A helical minibinder against ribosomal protein bL17

Target, the bacterial large ribosomal subunit protein bL17: MIKNTGHRKLGKTGSHRRAMLNNMATSIILHEQVETTVAKAKEVRRVVDNLVTLAKNGQNLQVKDTLKDKVAYKKLFEVLASRYEKRPGGFTRIYRAGKRPGDNAEVAIIKLVD

Starting binder, 71 residues: DRRRRRERFEANMRFLRRLYEEAAASGGSPEEAREIYSIFLHFYNSDPELRRALAAEAEEFLERLREMAEQ

Here is the predicted structure of the unmutated complex.
Amino acid sequence: MIKNTGHRKLGKTGSHRRAMLNNMATSIILHEQVETTVAKAKEVRRVVDNLVTLAKNGQNLQVKDTLKDKVAYKKLFEVLASRYEKRPGGFTRIYRAGKRPGDNAEVAIIKLVD
Amino acid sequence: DRRRRRERFEANMRFLRRLYEEAAASGGSPEEAREIYSIFLHFYNSDPELRRALAAEAEEFLERLREMAEQ
């Protein structure tokens, strides 16, 4: 028997991934840490580091393209940009939290740096 | 470093108080108050030592947030 190897999904996988990463970046800004997979932590690190850089440079419109949450937007500019004023880059750190039996992905905690 | 942890806790509390004041000046926003409350609880519950040290200040703010959220 020949199985159908084509499978059409309704809706956009890339759009869902972008939304997931933007929501995760929002959570990192609001709560200053998130538990996720190592792969996702590496992706969202770029998003968060870029957002902090944009905020330090006063790039409001570019931040709004990514960060829709009103509270996170305000915190980024009012708290985090000031906190990292003298740091040129690398505003997050990834801590590996191991892998448990039955888990297909390595767990990580991504935090804003001290 | 206990000093840095306290400074960050206090900075987050000041930020959340300012957001509350903006919402109050604009006639209140129950939805925004619930979001501020959730974020505040995250930090308030994240460090038991700081929680005890700042309990009176935190409890006063929690009451203000509840009042706005119930509008």

The site on the target combined helical residues (Leu30, His31, Val71, Lys74, Lys75, Glu78, Val79 and Arg83) with Gln33 on a strand and Glu32, Asp69 and Asp114 in loops. The binder met this mixture of hydrophobic and charged groups with its first two helices. All structures and outcomes described here were computational predictions, and none came from an assay. Each candidate was made from the running best, initially the starting binder, and compared with it.

The first candidate combined F15N, E35Q and F43L, and predicted binding was much weaker. In helix 1, the binder's Phe15 had lain against the target's Val71, Lys74, Lys75, Glu78 and Val79. In helix 2, Glu35 had touched target Val71, and Phe43 had covered target Leu30, His31 and Glu32. The candidate could not be placed reliably. Losing aromatic surface was a plausible cause, but the three mutations could not be separated.

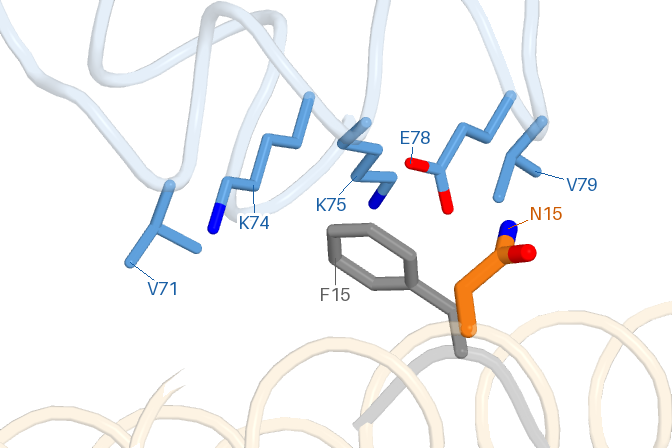
F15N overlaid on the earlier pose beside target Val71, Lys74, Lys75, Glu78 and Val79, with the old side chain gray, the new one orange and target residues blue. Throughout, dashed lines are the polar contacts of just the one model drawn; the discussion ignores those that don't recur across predictions.

R8N left predicted affinity essentially unchanged. The binder's Arg8, in helix 1, had formed a salt bridge and a backbone hydrogen bond with target Asp114, but also pressed against the like-charged Arg83. Neutral Asn8 gave up Asp114 and hydrogen-bonded to Arg83, while binder Phe43 lost touch with target Leu30. Gains and losses apparently balanced, and the starting binder was retained.

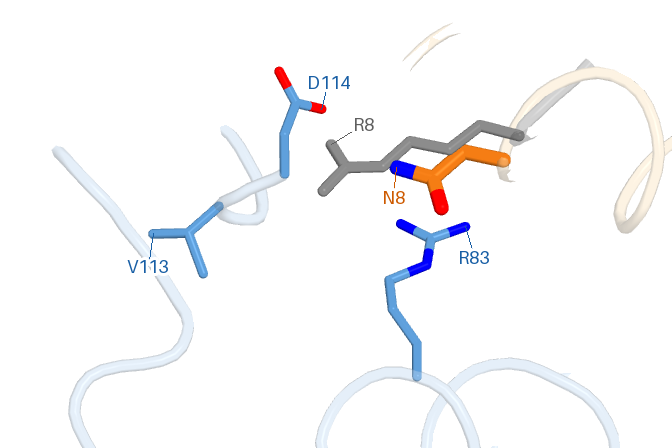
R8N near target Arg83 and Asp114.

E35K was predicted to stabilize the complex. The binder's Glu35 had placed a negative charge near target Asp69. Lys35 formed a salt bridge with that aspartate and still packed against target Val71, so turning repulsion into attraction probably accounted for the gain. This candidate became the running best.

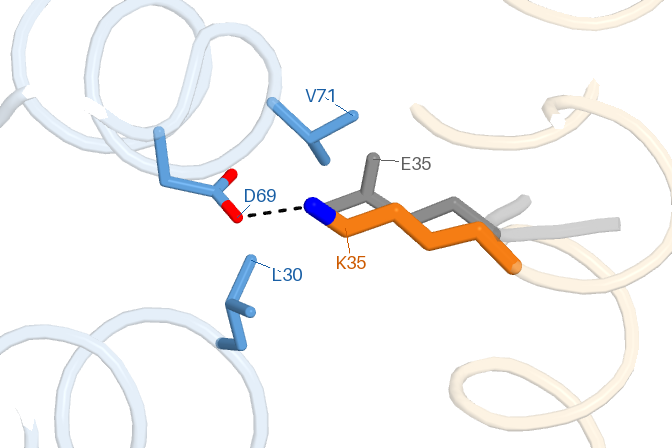
E35K near target Asp69 and Val71.

With F15Q, predicted affinity decreased sharply. The binder's phenyl ring had rested on the target's Val71 and Val79 and against Lys74 and Lys75, whose side chains are hydrocarbon for most of their length. The glutamine variant had no dependable pose, suggesting that a flexible amide was a poor substitute on this surface.

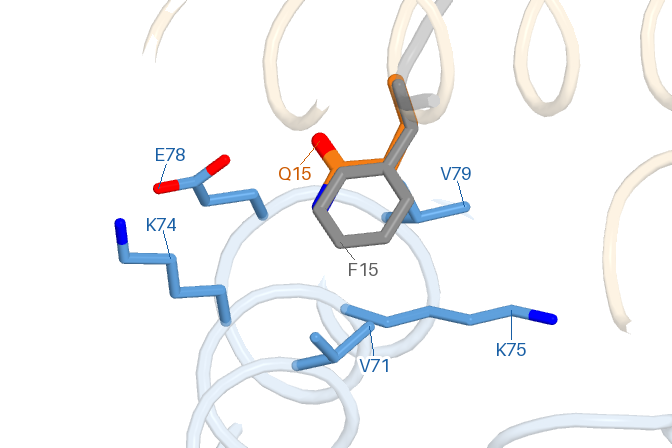
F15Q with target Val71, Lys74, Lys75, Glu78 and Val79.

Together, N12W, R18Q and L19V were predicted to destabilize the complex severely. Along binder helix 1, Asn12 had hydrogen-bonded to target Glu32 and Lys75, Arg18 had paired with target Glu78, and Leu19 had touched target Val71. No trustworthy pose emerged. Bulk in a polar site, a lost charge and a shortened hydrophobic side chain could each have contributed.

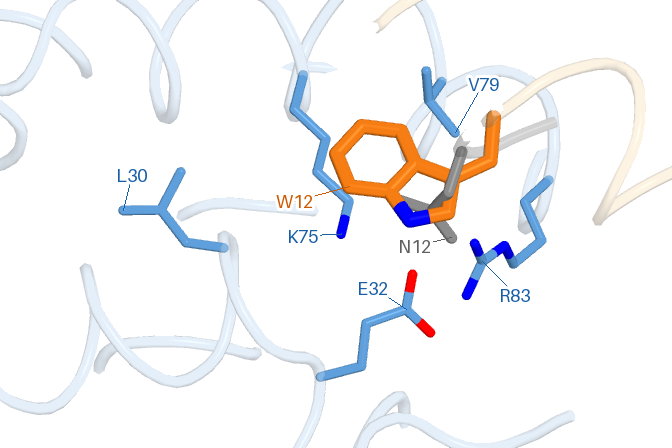
N12W with target Glu32, Lys75 and neighboring residues.

F15A made predicted binding far weaker. Alanine left only a methyl group where the binder's ring had spanned target Val71, Lys74, Lys75 and Val79, and the binding geometry became uncertain. Since alanine adds no polar group and suits helices well, the missing ring was the likely cause.

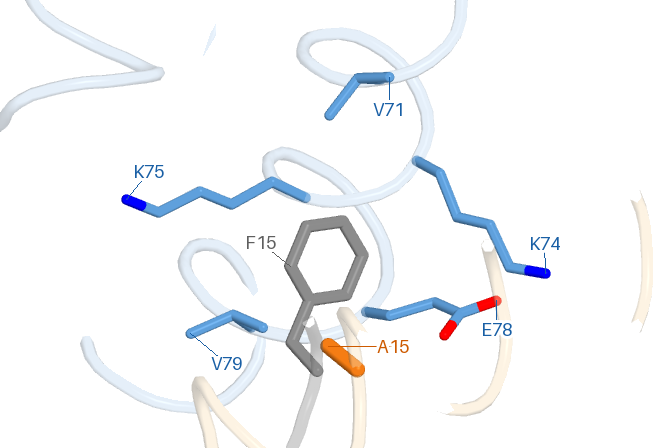
F15A with target Val71, Lys74, Lys75, Glu78 and Val79.

The combination of R8N, I39V and F43L increased predicted affinity. Binder Asn8 again traded the salt bridge to target Asp114 for a hydrogen bond to Arg83. In helix 2, Val39 kept the isoleucine's contact with target Leu30, while Leu43 released Leu30 but stayed on His31 and Glu32. Elsewhere, binder Arg5 gained contact with target Asp114, and binder His42 lost its hydrogen bond to the His31 backbone. The smaller side chains may have let the helices settle better, although no single mutation could be credited. All three joined E35K in the running best.

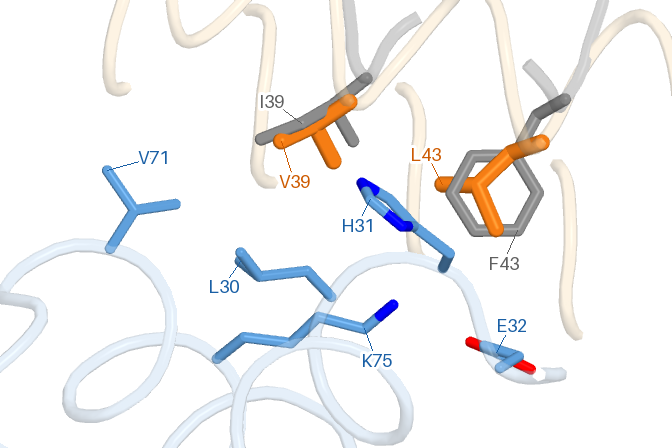
F43L and I39V facing target Leu30, His31 and Glu32.

L19E was predicted to destabilize the complex greatly. The binder's Leu19 had packed against target Val71. Glu19 instead formed a salt bridge with target Lys74, close to the like-charged Glu78. Binder Lys35 also lost contact with Val71, and Phe15 with Glu78, though Val39 reached target His31. The new ion pair apparently could not repay the lost hydrophobic packing and added repulsion.

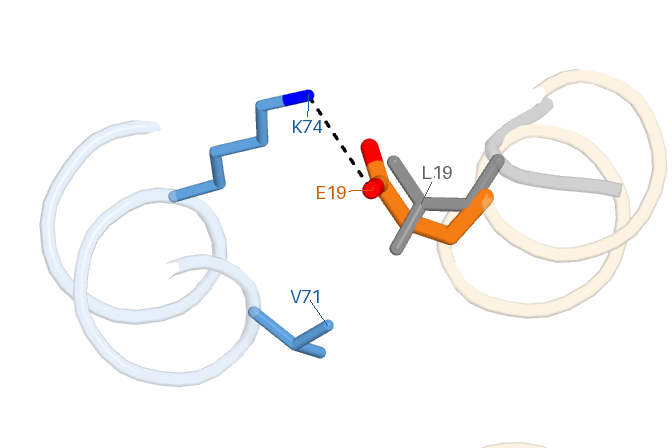
L19E beside target Val71 and Lys74.

Predicted binding was also much weaker with L43Y. The binder's Leu43 had touched both His31 and Glu32 of the target, whereas tyrosine touched only Glu32, and binder Asn12 lost its hydrogen bond to target Lys75. Phenylalanine had been accommodated here earlier, so the added hydroxyl may have been the difficulty, rather than the ring alone.

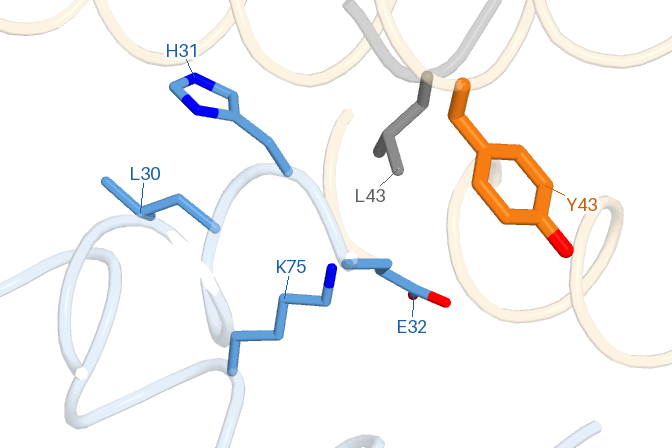
L43Y with target Leu30, His31, Glu32 and Lys75.

F15I caused a large decrease in predicted affinity. Binder Ile15 retained the target's Lys74, Glu78 and Val79 but no longer reached Val71 or Lys75, and binder Arg5 left target Asp114. New contacts, from binder Leu19 to target Lys74 and binder Glu32 to target Lys70, did not compensate. Hydrophobicity alone seemed insufficient without the breadth of the ring.

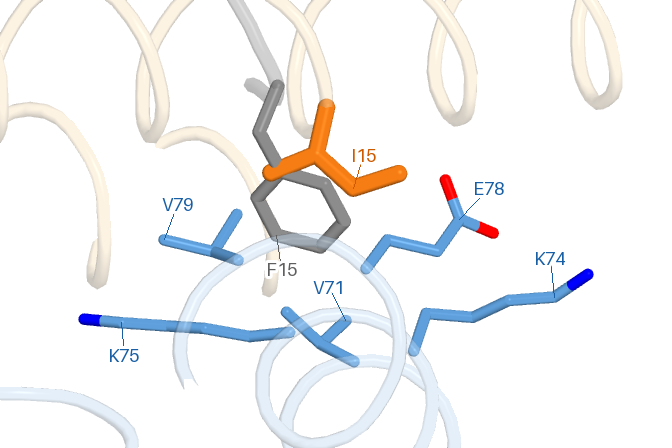
F15I with target Val71, Lys74, Lys75, Glu78 and Val79.

H42F made no appreciable difference to predicted binding. In binder helix 2, Phe42 kept the histidine's packing against target His31 and extended to Gln33, while binder Lys35 slipped off target Val71. Either ring seemed acceptable, and the running best kept histidine.

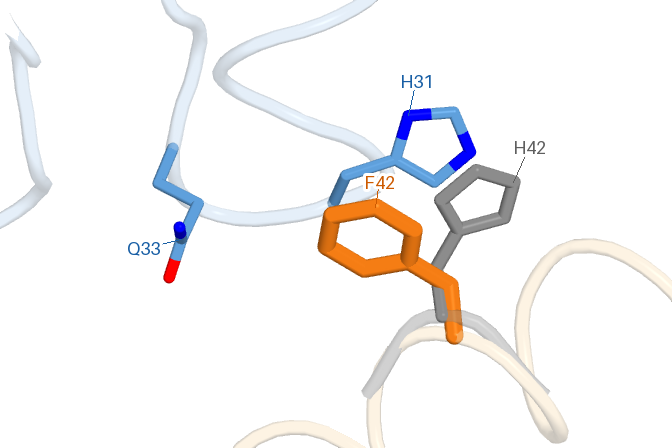
H42F next to target His31 and Gln33.

For N8S, R18I and L43I together, predicted affinity decreased steeply. Binder Ser8 lost the hydrogen bond to target Arg83, Ile18 had no lasting contact to replace the salt bridge with target Glu78, and Ile43 merely grazed target Leu30 instead of packing on His31 and Glu32. Each position gave something up, so the cost could not be assigned to one.

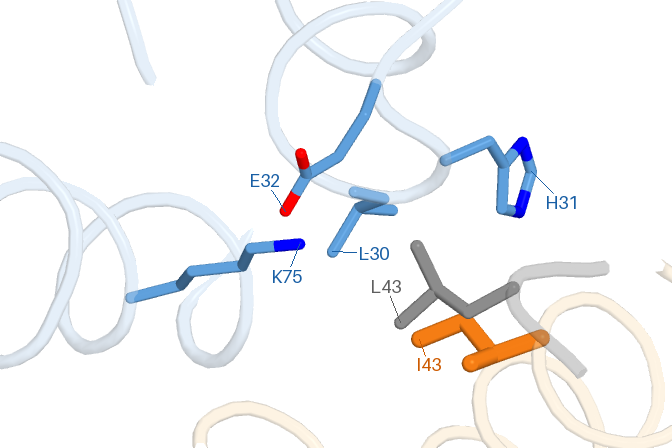
L43I with target Leu30, His31, Glu32 and Lys75.

The candidate carrying L16Y, V39I and H42F had about the same predicted affinity as the running best. In helix 1, binder Leu16 had made no persistent target contact, but Tyr16 hydrogen-bonded to the target's Leu30 backbone and to Lys75, against which it also packed. Binder Ile39 added target His31, and Phe42 added Gln33. The contacts did not explain why a richer interface brought no gain, and the mutations were not kept.

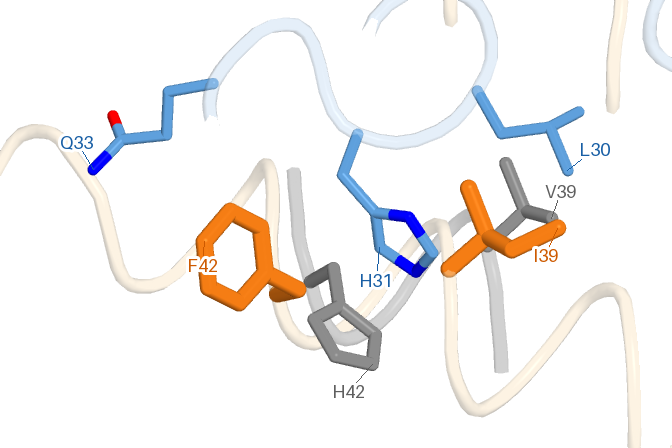
V39I and H42F facing target Leu30, His31 and Gln33.

V39I alone was likewise predicted to be neutral. Both binder side chains packed against target Leu30, and valine was retained. This reversal suggested that I39V had contributed little to the earlier gain. Since R8N had been neutral in the starting binder, F43L or cooperation between mutations remained the likelier source.

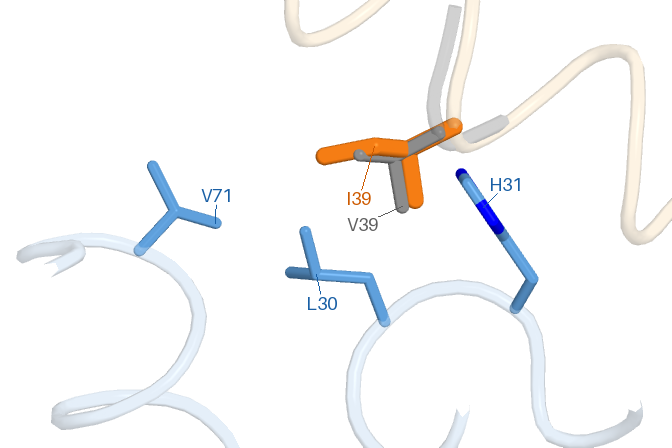
V39I with target Leu30, His31 and Val71.

A11L, L19I and V39P were jointly predicted to destabilize the complex strongly. In helix 1, binder Leu11 lost alanine's faint contact with target Val79, and Ile19 only brushed target Val71 and Lys74. Pro39 touched target Leu30 and His31, but binder Lys35 lost Asp69 and Val71, Asn8 lost its hydrogen bond to Arg83, and Arg18 approached the like-charged Lys74. Proline may have distorted helix 2, although its effect was not isolated.

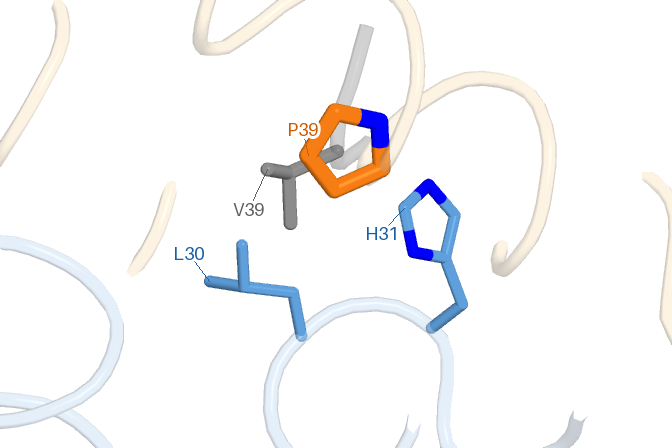
V39P beside target Leu30 and His31.

With E10R, H42F and E60A, predicted binding was weaker. Binder positions 10, in helix 1, and 60, in helix 3, had no sustained target contact before or after, and Phe42 again lay against target His31 and Gln33. Because H42F alone had been neutral, the other mutations were suspect, perhaps through overall charge or the binder's own stability. The interface contacts offered no explanation.

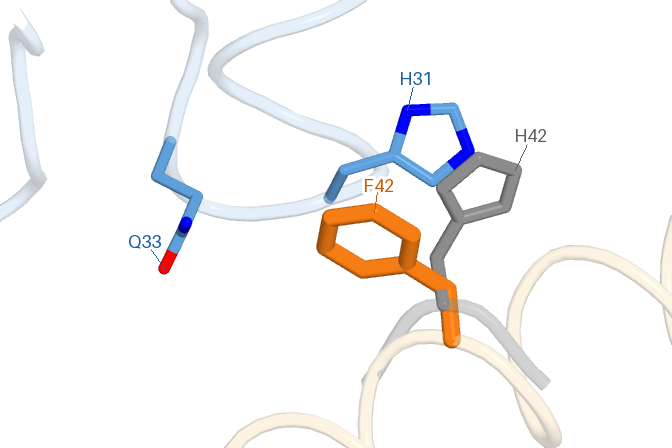
H42F with target His31 and Gln33.

F15M, L43I and S46K together decreased predicted affinity substantially. Of the ring's target partners, binder Met15 kept only Lys75 and Val79, while Ile43 left His31 and Glu32 and just skimmed Leu30 and Lys75. In helix 2, Lys46 packed against target Gln33, which serine had scarcely reached. Binder Leu19 gained target Lys74, and Arg5 lost Asp114. The additions probably could not offset poorer packing at positions 15 and 43.

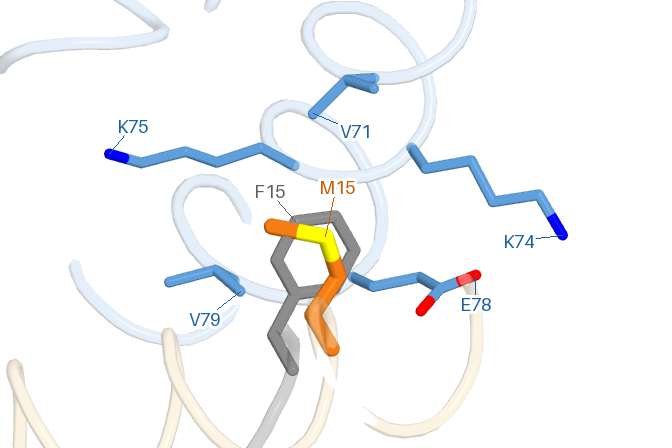
F15M with target Val71, Lys74, Lys75, Glu78 and Val79.

The best design overall therefore carried R8N, E35K, I39V and F43L. Its interface was modelled with confidence, and its predicted binding was much stronger than that of the starting binder.

Final binder: DRRRRRENFEANMRFLRRLYEEAAASGGSPEEARKIYSVFLHLYNSDPELRRALAAEAEEFLERLREMAEQ

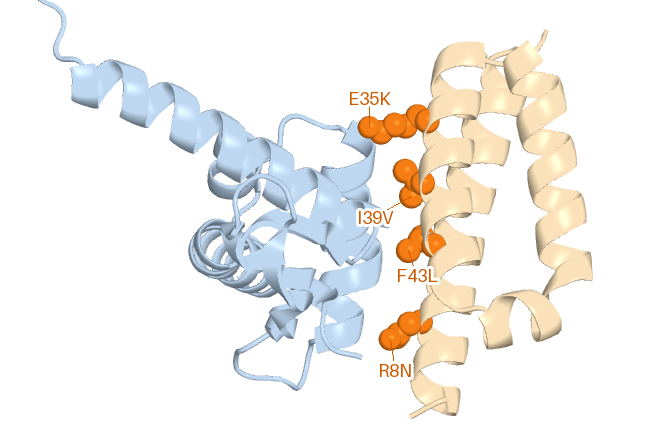
The final complex, with the target pale blue, the binder pale orange and side chains differing from the start shown as orange spheres.

The predictions favored a hydrophobic center surrounded by matched polar groups. Binder Phe15 supplied a broad ring across the target surface from Val71 to Val79, and every candidate that replaced it fared far worse. Leu19 covered target Val71 beside it. On helix 2, valine or isoleucine at position 39 suited target Leu30, histidine or phenylalanine at 42 suited His31, and leucine at 43 fitted against His31 and Glu32.

Around this center, the predictions favored a positive side chain at binder position 35, facing target Asp69. The best design also paired Arg18 with target Glu78 and Glu22 with target Lys74, and used Asn8 to hydrogen-bond to target Arg83 and Asn12 to reach target Glu32 and Lys75, though the value of these contacts was not individually established. The predictions argued against smaller or polar residues at position 15, glutamate at 19 or 35, and tyrosine at 43, and, less certainly, against proline at 39 and β-branched residues at 19 or 43. Extra contacts were no guarantee of stronger predicted binding, least of all when they came at the expense of the central packing.